The target is the ParE toxin of the parDE type II toxin-antitoxin system from Olivibacter. Its binding site is a largely hydrophobic patch of beta strands, bordered by charged and polar residues.

Target sequence: MRSIKLLERAEKELYASAEWYEEQQKGLSGKFVKRISATLNSVKNSPLLFPIRTGDDIRFAPVKVFPFVIIYWFDQPNDTVYVISIFHTSMAPNYPNKG

Starting minibinder, 93 residues: MSREELFFLEAMIILPFVDLLEKEGVDRKATEEFKKFIKEVLENPEKYDKKLEKKFWKEGYKFVEKLEKLKKKGKLASRIIKKLKRFLKKEMQ

Structure prediction before any mutation:
């Protein structure tokens, strides 16, 4: 069965962002976590669905409603998704073309 | 995204793979040293210049080449080393 693992940075980013959203509005962290969970489920079910954005196999899955992308690597021989970062898109909303 | 922003994004992406290599027990001293360098770069963005960027890619590539020469590596570690080498070689050039 396919495994999905949040690496340490992604896990810390998730908790920090959820905490920040709750400080902004009561109940907002719950909405945020639900959107993150929905995207993680999509990645787990269809890890090749989202486009490669950098390196040969690093993929970005956009999170609906909230300004985040899930940056991940699918290690196909091990059938494992490694979630590298839950990245706020204000830092890099558009990855530039290399040409 | 600026060249500087792209560099920091790519450094941020590399760090978790180095963490995975550390957990796999592959040359812990070299892994800890490169991990420390990556963290220092990420924590001090005001010190960015093209010289630091060149040094980062060069040191990263040296690190991966050292690990690639190890006789005994797990399958996951080997796949990560191979992927990092391609990543770092492309950026070094």
């Amino acid at each position: 069965m396919r495994s999905i693992k949040l690496l340490e940075r992604a896990e810390k980013e998730l908790y920090a962002s959820a905490e920040w959203y709750e400080e902004q509005q009561k109940g907002l962290s719950g909405k945020f976590v639900k959107r993150i969970s929905a995207t993680l489920n999509s990645v787990k079910n269809s890890p090749l669905l989202f486009p490669i954005r950098t390196g040969d196999d690093i993929r970005f899955a956009p999170v609906k409603v909230f300004p985040f992308v899930i940056i991940y690597w699918f290690d196909q021989p091990n059938d494992t998704v490694y979630v590298i970062s839950i990245f706020h898109t204000s830092m890099a909303p558009n990855y530039p073309n290399k040409g | 995204m600026s060249r500087e922003e792209l560099f920091f994004l790519e450094a941020m992406i590399i760090l978790p793979f180095v963490d995975l290599l550390e957990k796999e027990g592959v040359d812990r001293k070299a892994t800890e040293e490169f991990k420390k360098f990556i963290k220092e770069v990420l924590e001090n963005p005001e010190k960015y210049d093209k010289k630091l960027e060149k040094k980062f890619w060069k040191e990263g590539y040296k690190f991966v080449e050292k690990l690639e020469k190890l006789k005994k590596k797990g399958k996951l570690a080997s796949r990560i080393i191979k992927k990092l080498k391609r990543f770092l070689k492309k950026e070094m050039q």

The binder meets this site with two helices. Helix 1 lays Leu9, Met12, Ile13 and Phe17 across a surface that includes target Ile58, Phe60, Ile71, Ile84 and Phe87, while helix 4 covers target Trp73 and pairs with target Asp57 and Asp75. All structures and outcomes here are computed, not measured. Each round mutates the best design so far, called the reference, and is judged against it.

## Round 1: Met1

Q: What happens when binder Met1, in the opening loop, changes to Tyr?

A: Predicted affinity stays about the same, so the reference stands. Met1 only brushes target Asn94, whereas Tyr lies against target Met91, Ala92 and Pro93 and hydrogen-bonds to the backbone there. Extra contacts at a potentially mobile chain end need not bring a benefit.

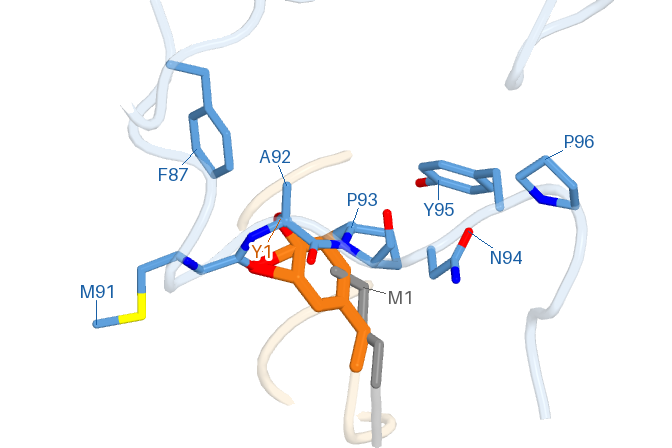
Binder Met1 to Tyr, with the old side chain gray, the new one orange, and target residues including Met91, Ala92 and Pro93 blue. Dashes in these pictures mark polar contacts in a single prediction; the discussion ignores those that don't recur across predictions.

## Round 2: Pro16 and Ile80

Q: How does the binder take Pro16 to Asp in helix 1, with Ile80 to Arg in helix 4?

A: Predicted affinity decreases sharply, and both mutations are dropped. In the reference, Pro16 rests on target Ile84 and Ile80 on target Trp73. The mutant cannot be placed reliably on the target. Burying charge against these hydrophobic residues is a plausible cost, though either mutation could be responsible.

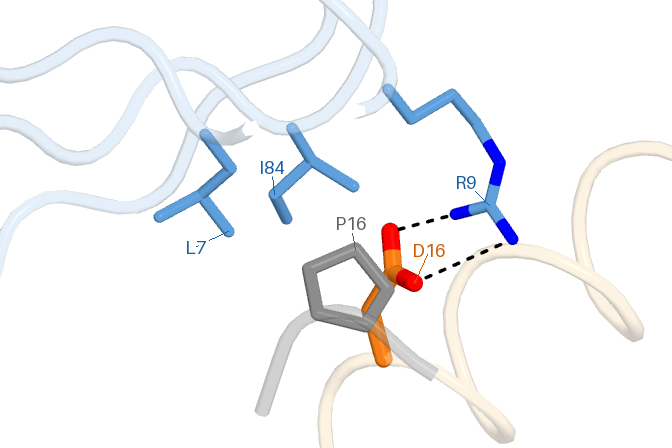
Binder Pro16 to Asp, beside target Leu7, Arg9 and Ile84.

## Round 3: Phe17 and Arg79

Q: What about Phe17 to Met in helix 1, with Arg79 to Lys in helix 4?

A: There is a large decrease in predicted affinity, and neither is kept. Phe17 normally touches target Ile58, Trp73 and Ile84, while Arg79 leans on target Pro77 and forms a salt bridge with target Asp75. The mutant yields no dependable bound structure to explain the loss, but preserving hydrophobicity and charge is evidently not enough.

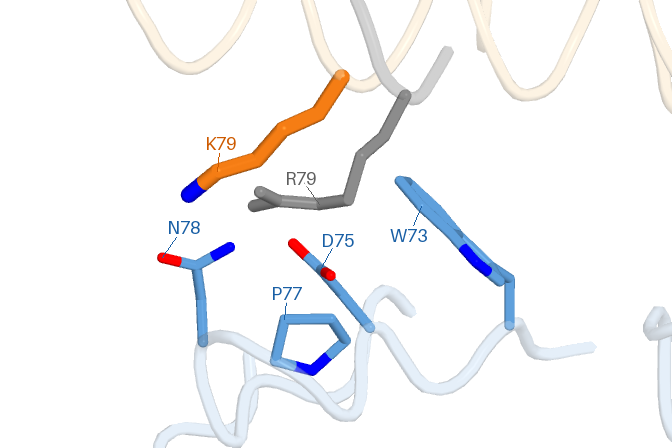
Binder Arg79 to Lys, near target Trp73, Asp75 and Pro77.

## Round 4: Leu76

Q: What follows from changing binder Leu76, in helix 4, to Lys?

A: Predicted affinity decreases, so Leu stays. Its packing against target Trp73 and Tyr82 gives way to a hydrogen bond with that tyrosine. The cost may come less from the lost packing than from placing a long, positively charged side chain beside this patch and near binder Arg79.

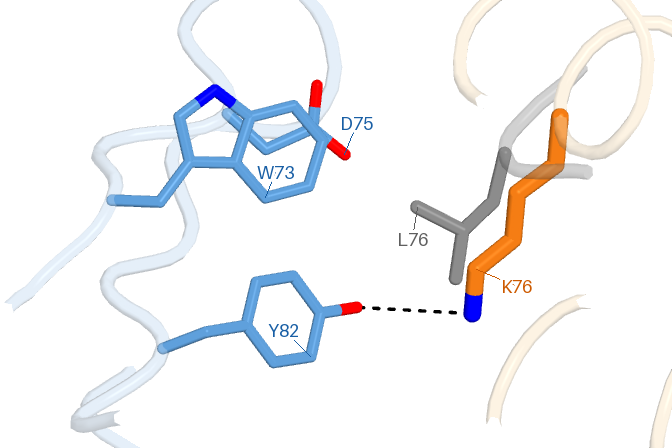
Binder Leu76 to Lys, with target Trp73, Asp75 and Tyr82.

## Round 5: Leu6

Q: How does Leu6 to Trp, early in helix 1, fare?

A: Predicted affinity increases, and this design becomes the reference. Leu6 has no lasting contact, but the larger Trp reaches Asn97 and Lys98 in the target's tail. Binder Glu10 also gains a salt bridge with that lysine. The broad indole ring probably helps by extending the interface.

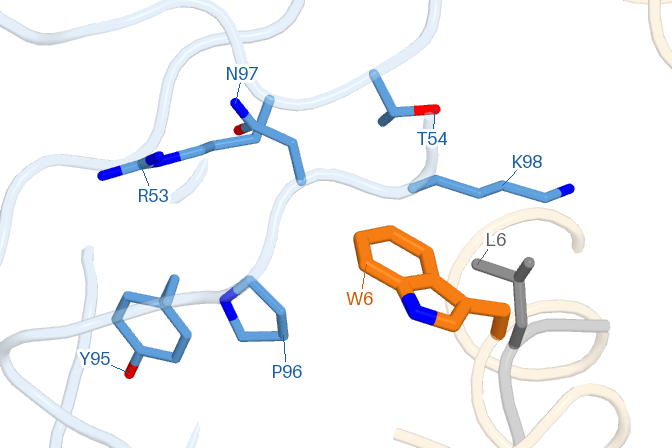
Binder Leu6 to Trp, near target Arg53, Thr54, Asn97 and Lys98.

## Round 6: Glu10

Q: One helical turn along, what does Glu10 to Ala do?

A: It greatly decreases predicted affinity, and Glu is retained. Ala can form neither the hydrogen bond to target Thr54 nor the salt bridge to target Lys98. The binder shifts, and its Trp6 loses hold of the target's tail, suggesting that the carboxylate helps position helix 1.

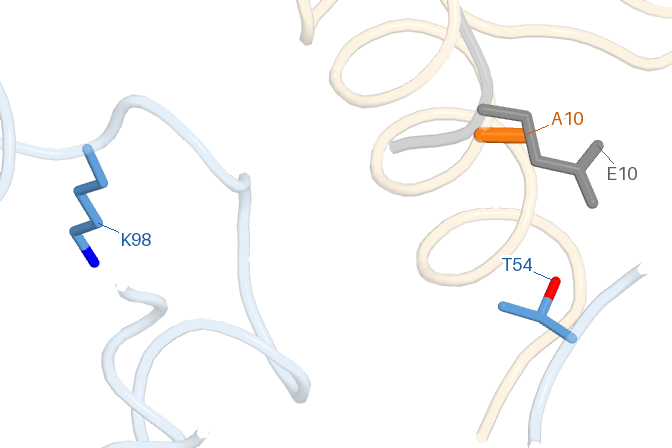
Binder Glu10 to Ala, with target Thr54 and Lys98.

## Round 7: Phe8 and Phe87

Q: What comes of binder Phe8 to Leu in helix 1, with binder Phe87 to Trp in helix 4?

A: The pair increases predicted affinity, and both join Trp6 in the reference. Position 8 makes no stable contact with either side chain. Trp87 sits against target Gly55 as Phe did, and binder Lys83 gains a hydrogen bond to that glycine's backbone. A wider ring may cover this loop better, but the two mutations' effects cannot be separated.

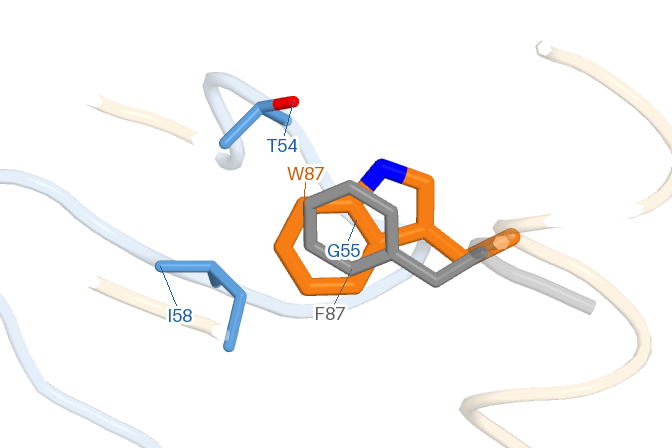
Binder Phe87 to Trp, beside target Thr54, Gly55 and Ile58.

## Round 8: Phe17 and Leu76

Q: What if binder Phe17 changes to Leu and Leu76 to Val?

A: Predicted affinity is essentially unchanged, and the reference remains. Leu17 keeps target Ile84 but loses target Ile58 and Trp73, while Val76 still reaches that tryptophan. New packing elsewhere, including binder Ile13 against target Phe60, may compensate for the smaller side chains.

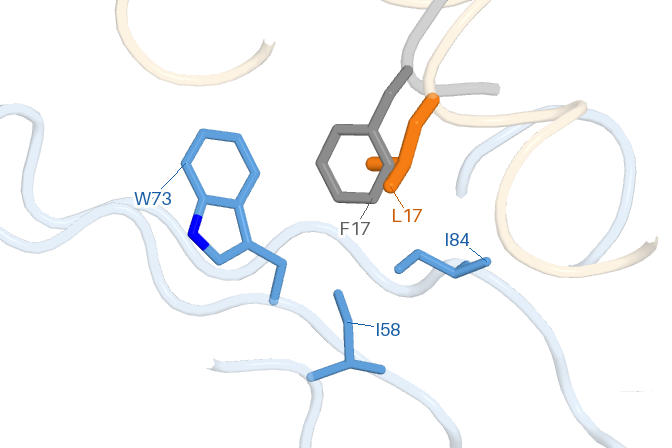
Binder Phe17 to Leu, with target Ile58, Trp73 and Ile84.

## Round 9: Asp19 and Leu20

Q: How do Asp19 to Glu and Leu20 to Phe, neighbours in helix 1, behave together?

A: They decrease predicted affinity and are discarded. Glu19 forms a salt bridge with target Arg9 that Asp lacks, but binder Met12 loses its packing on that arginine and on target Ser85. Phe20 gives up Leu's contact with target Tyr82 and merely grazes target Leu7, so the rigid ring may fit poorly here.

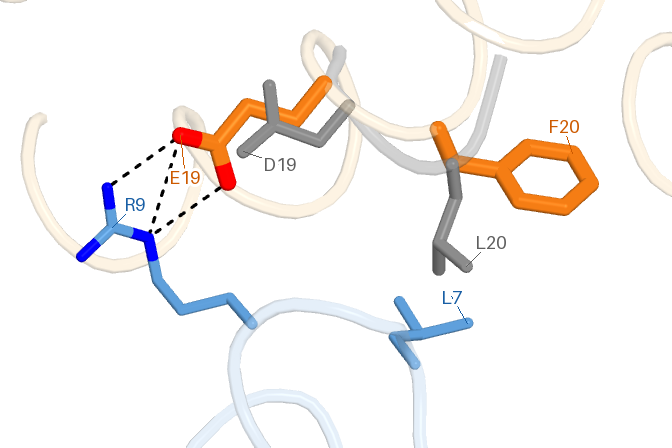
Binder Leu20 to Phe and Asp19 to Glu near target Leu7 and Arg9, with the old binder laid onto the new pose.

## Round 10: Phe17 and Arg79

Q: What is the effect of binder Phe17 to Leu combined with Arg79 to Lys?

A: Predicted affinity decreases steeply, and the reference holds. Leu17 again keeps only target Ile84. Lys79 preserves the salt bridge to target Asp75 but leaves target Pro77, and binder Lys83 loses its links to target Gly55 and Asp57. Since Leu17 is tolerated in round 8 and Lys79 also features in round 3, suspicion falls on losing arginine's broad, flat charged group, although that mutation is not tested alone.

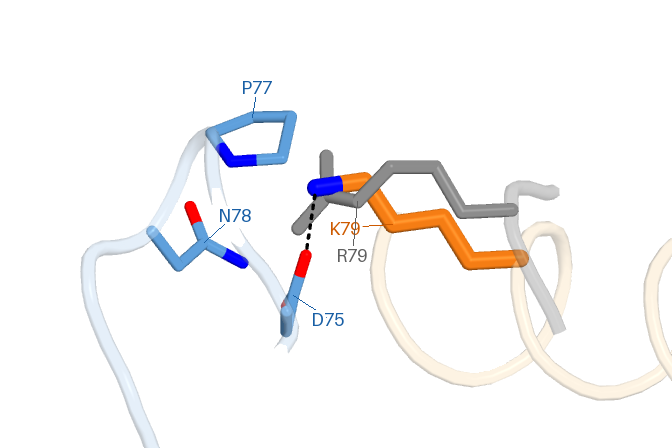
Binder Arg79 to Lys, beside target Asp75, Pro77 and Asn78.

## Round 11: Asp19

Q: What does binder Asp19 to Glu do by itself?

A: It leaves predicted affinity about level and is not adopted. Neither acid holds a contact with the target, and the salt bridge from round 9 does not reappear. This points to Phe20, alone or in combination with Glu19, as the source of that round's loss.

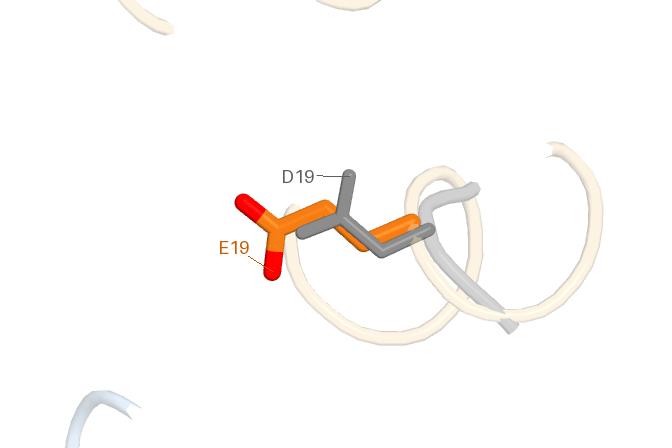
Binder Asp19 to Glu, with no target residue close enough to be drawn.

## Round 12: Pro16

Q: How does the design respond to Pro16 to Ser, within helix 1?

A: Predicted affinity increases, and Ser16 enters the reference. Pro only skims target Leu7 and Ile84, and Ser does likewise while also brushing target Arg9, so local contacts explain little. Farther away, binder Trp6 gains packing on target Arg53, and binder Leu9 on target Ile71. Proline lacks the backbone NH that a helix uses for hydrogen bonding, so a small, uncharged replacement may let helix 1 settle better.

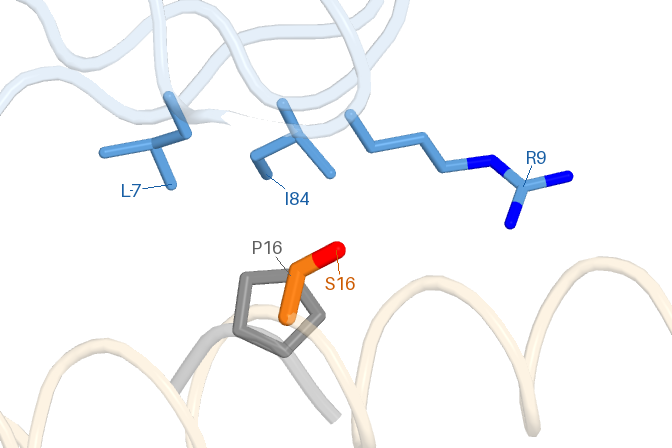
Binder Pro16 to Ser, near target Leu7, Arg9 and Ile84.

## Round 13: Lys23

Q: What happens when Lys23 to Glu reverses a charge in helix 1?

A: There is no clear change in predicted affinity, and Lys stays. Neither side chain engages the target consistently, which probably explains why the sign of the charge matters so little.

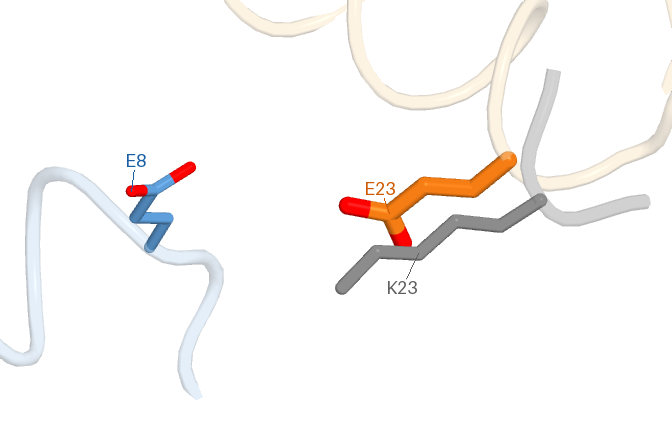
Binder Lys23 to Glu, with target Glu8.

## Round 14: Leu76

Q: How does Leu76 to Asn, in helix 4, compare with the reference?

A: Predicted affinity is much the same, and Leu is kept. Asn leaves target Trp73 and Tyr82 and lightly touches target Asn78, while binder Lys83 and Trp87 pick up contacts with target Ile58. Leucine's packing thus seems replaceable, supporting the idea that round 4 reflects a difficulty with Lys itself.

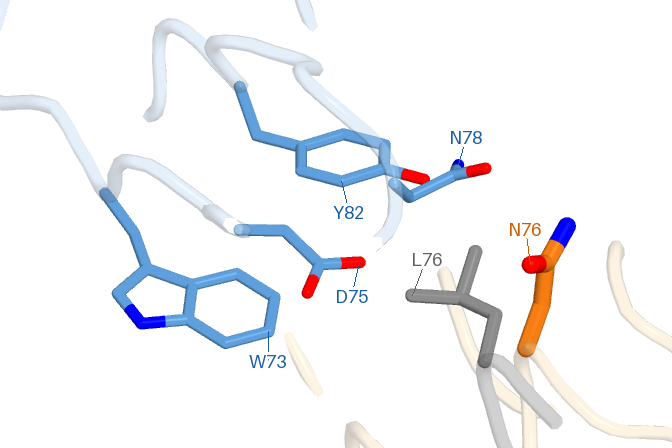
Binder Leu76 to Asn, among target Trp73, Asp75, Asn78 and Tyr82.

## Round 15: Lys90

Q: Near the end of helix 4, what does Lys90 to Ile bring?

A: Predicted affinity holds steady, and the reference is unchanged. Lys90 forms a salt bridge with target Asp56, whereas Ile finds no regular partner. An ion pair at the rim may be worth little because water competes for both charges.

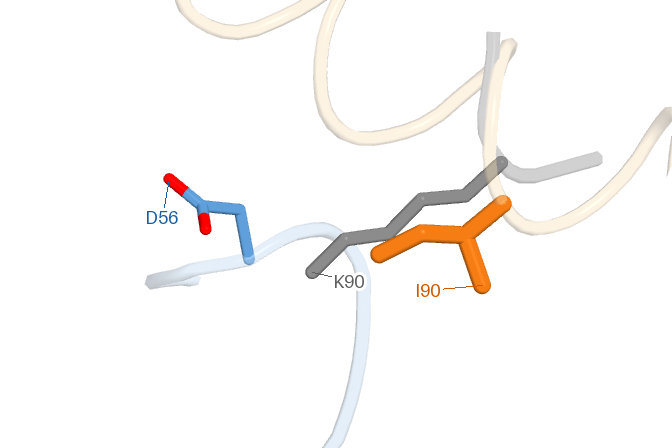
Binder Lys90 to Ile, beside target Asp56.

## Round 16: Met1

Q: Back in the binder's opening loop, what about Met1 to Gln?

A: Predicted affinity hardly moves, so Met remains. In this reference Met1 has no persistent contact, and Gln only grazes target Asn94. As with Tyr, the position appears to contribute little.

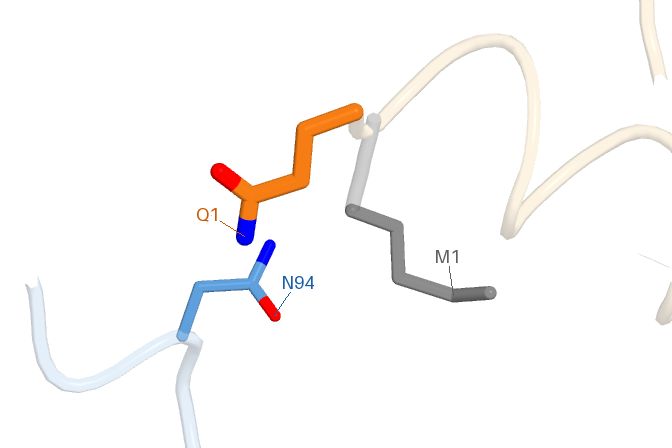
Binder Met1 to Gln near target Asn94, with the old binder laid onto the new pose.

## Round 17: Trp6 and Leu20

Q: What results from Trp6 to Arg with Leu20 to Tyr, both in helix 1?

A: A large decrease in predicted affinity follows, and neither is kept. By now Trp6 lies against target Arg53, Thr54 and Phe60, and Arg replaces that packing with a hydrogen bond to the backbone of target Arg53. Tyr20 loses Leu's contact with target Tyr82 and scarcely reaches target Leu7, much like Phe in round 9. Both sites lose packing, so both may contribute.

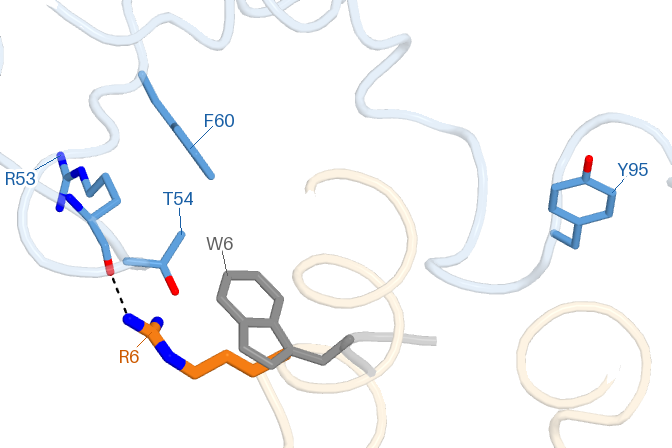
Binder Trp6 to Arg, with target Arg53, Thr54, Phe60 and Tyr95.

## What this target wants

The best design is the reference from round 12, carrying Leu6 to Trp, Phe8 to Leu, Pro16 to Ser and Phe87 to Trp. Its predicted affinity is far above that of the start, and its interface is modelled with confidence.

Final sequence: MSREEWFLLEAMIILSFVDLLEKEGVDRKATEEFKKFIKEVLENPEKYDKKLEKKFWKEGYKFVEKLEKLKKKGKLASRIIKKLKRWLKKEMQ

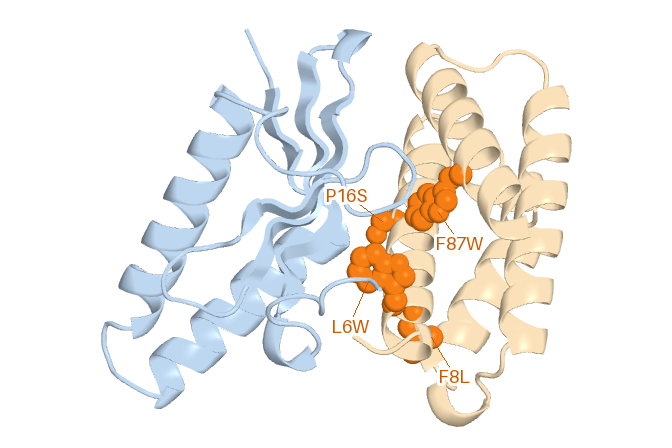
The whole final complex, with the target pale blue, the binder pale orange and the side chains that differ from the start as orange spheres.

The predictions favor a hydrophobic face on binder helix 1, where Leu9, Met12, Ile13, Phe17 and Leu20 cover the target's strands and neighbouring residues. Along it, they favor a large aromatic side chain at position 6, Glu at position 10 to hydrogen-bond with target Thr54, and Ser over Pro at position 16.

On helix 4, the favored design places Ile80 against target Trp73 and Trp87 over target Gly55, though Trp87 is only assessed alongside Leu8. Basic side chains meet the target's acidic border: binder Arg79 pairs with target Asp75, binder Lys83 with target Asp57, and binder Arg86 and Lys90 with target Asp56. Binder positions 1, 19, 23 and 90 tolerate the single mutations tried, and position 76 accepts Asn, or Val together with Leu17.

The predictions argue against Ala at binder position 10 and Lys at 76. With less certainty, because the evidence comes from paired mutations, they also disfavor aromatic rings at 20, Lys at 79, Met at 17, Asp at 16, and Arg at 6 or 80.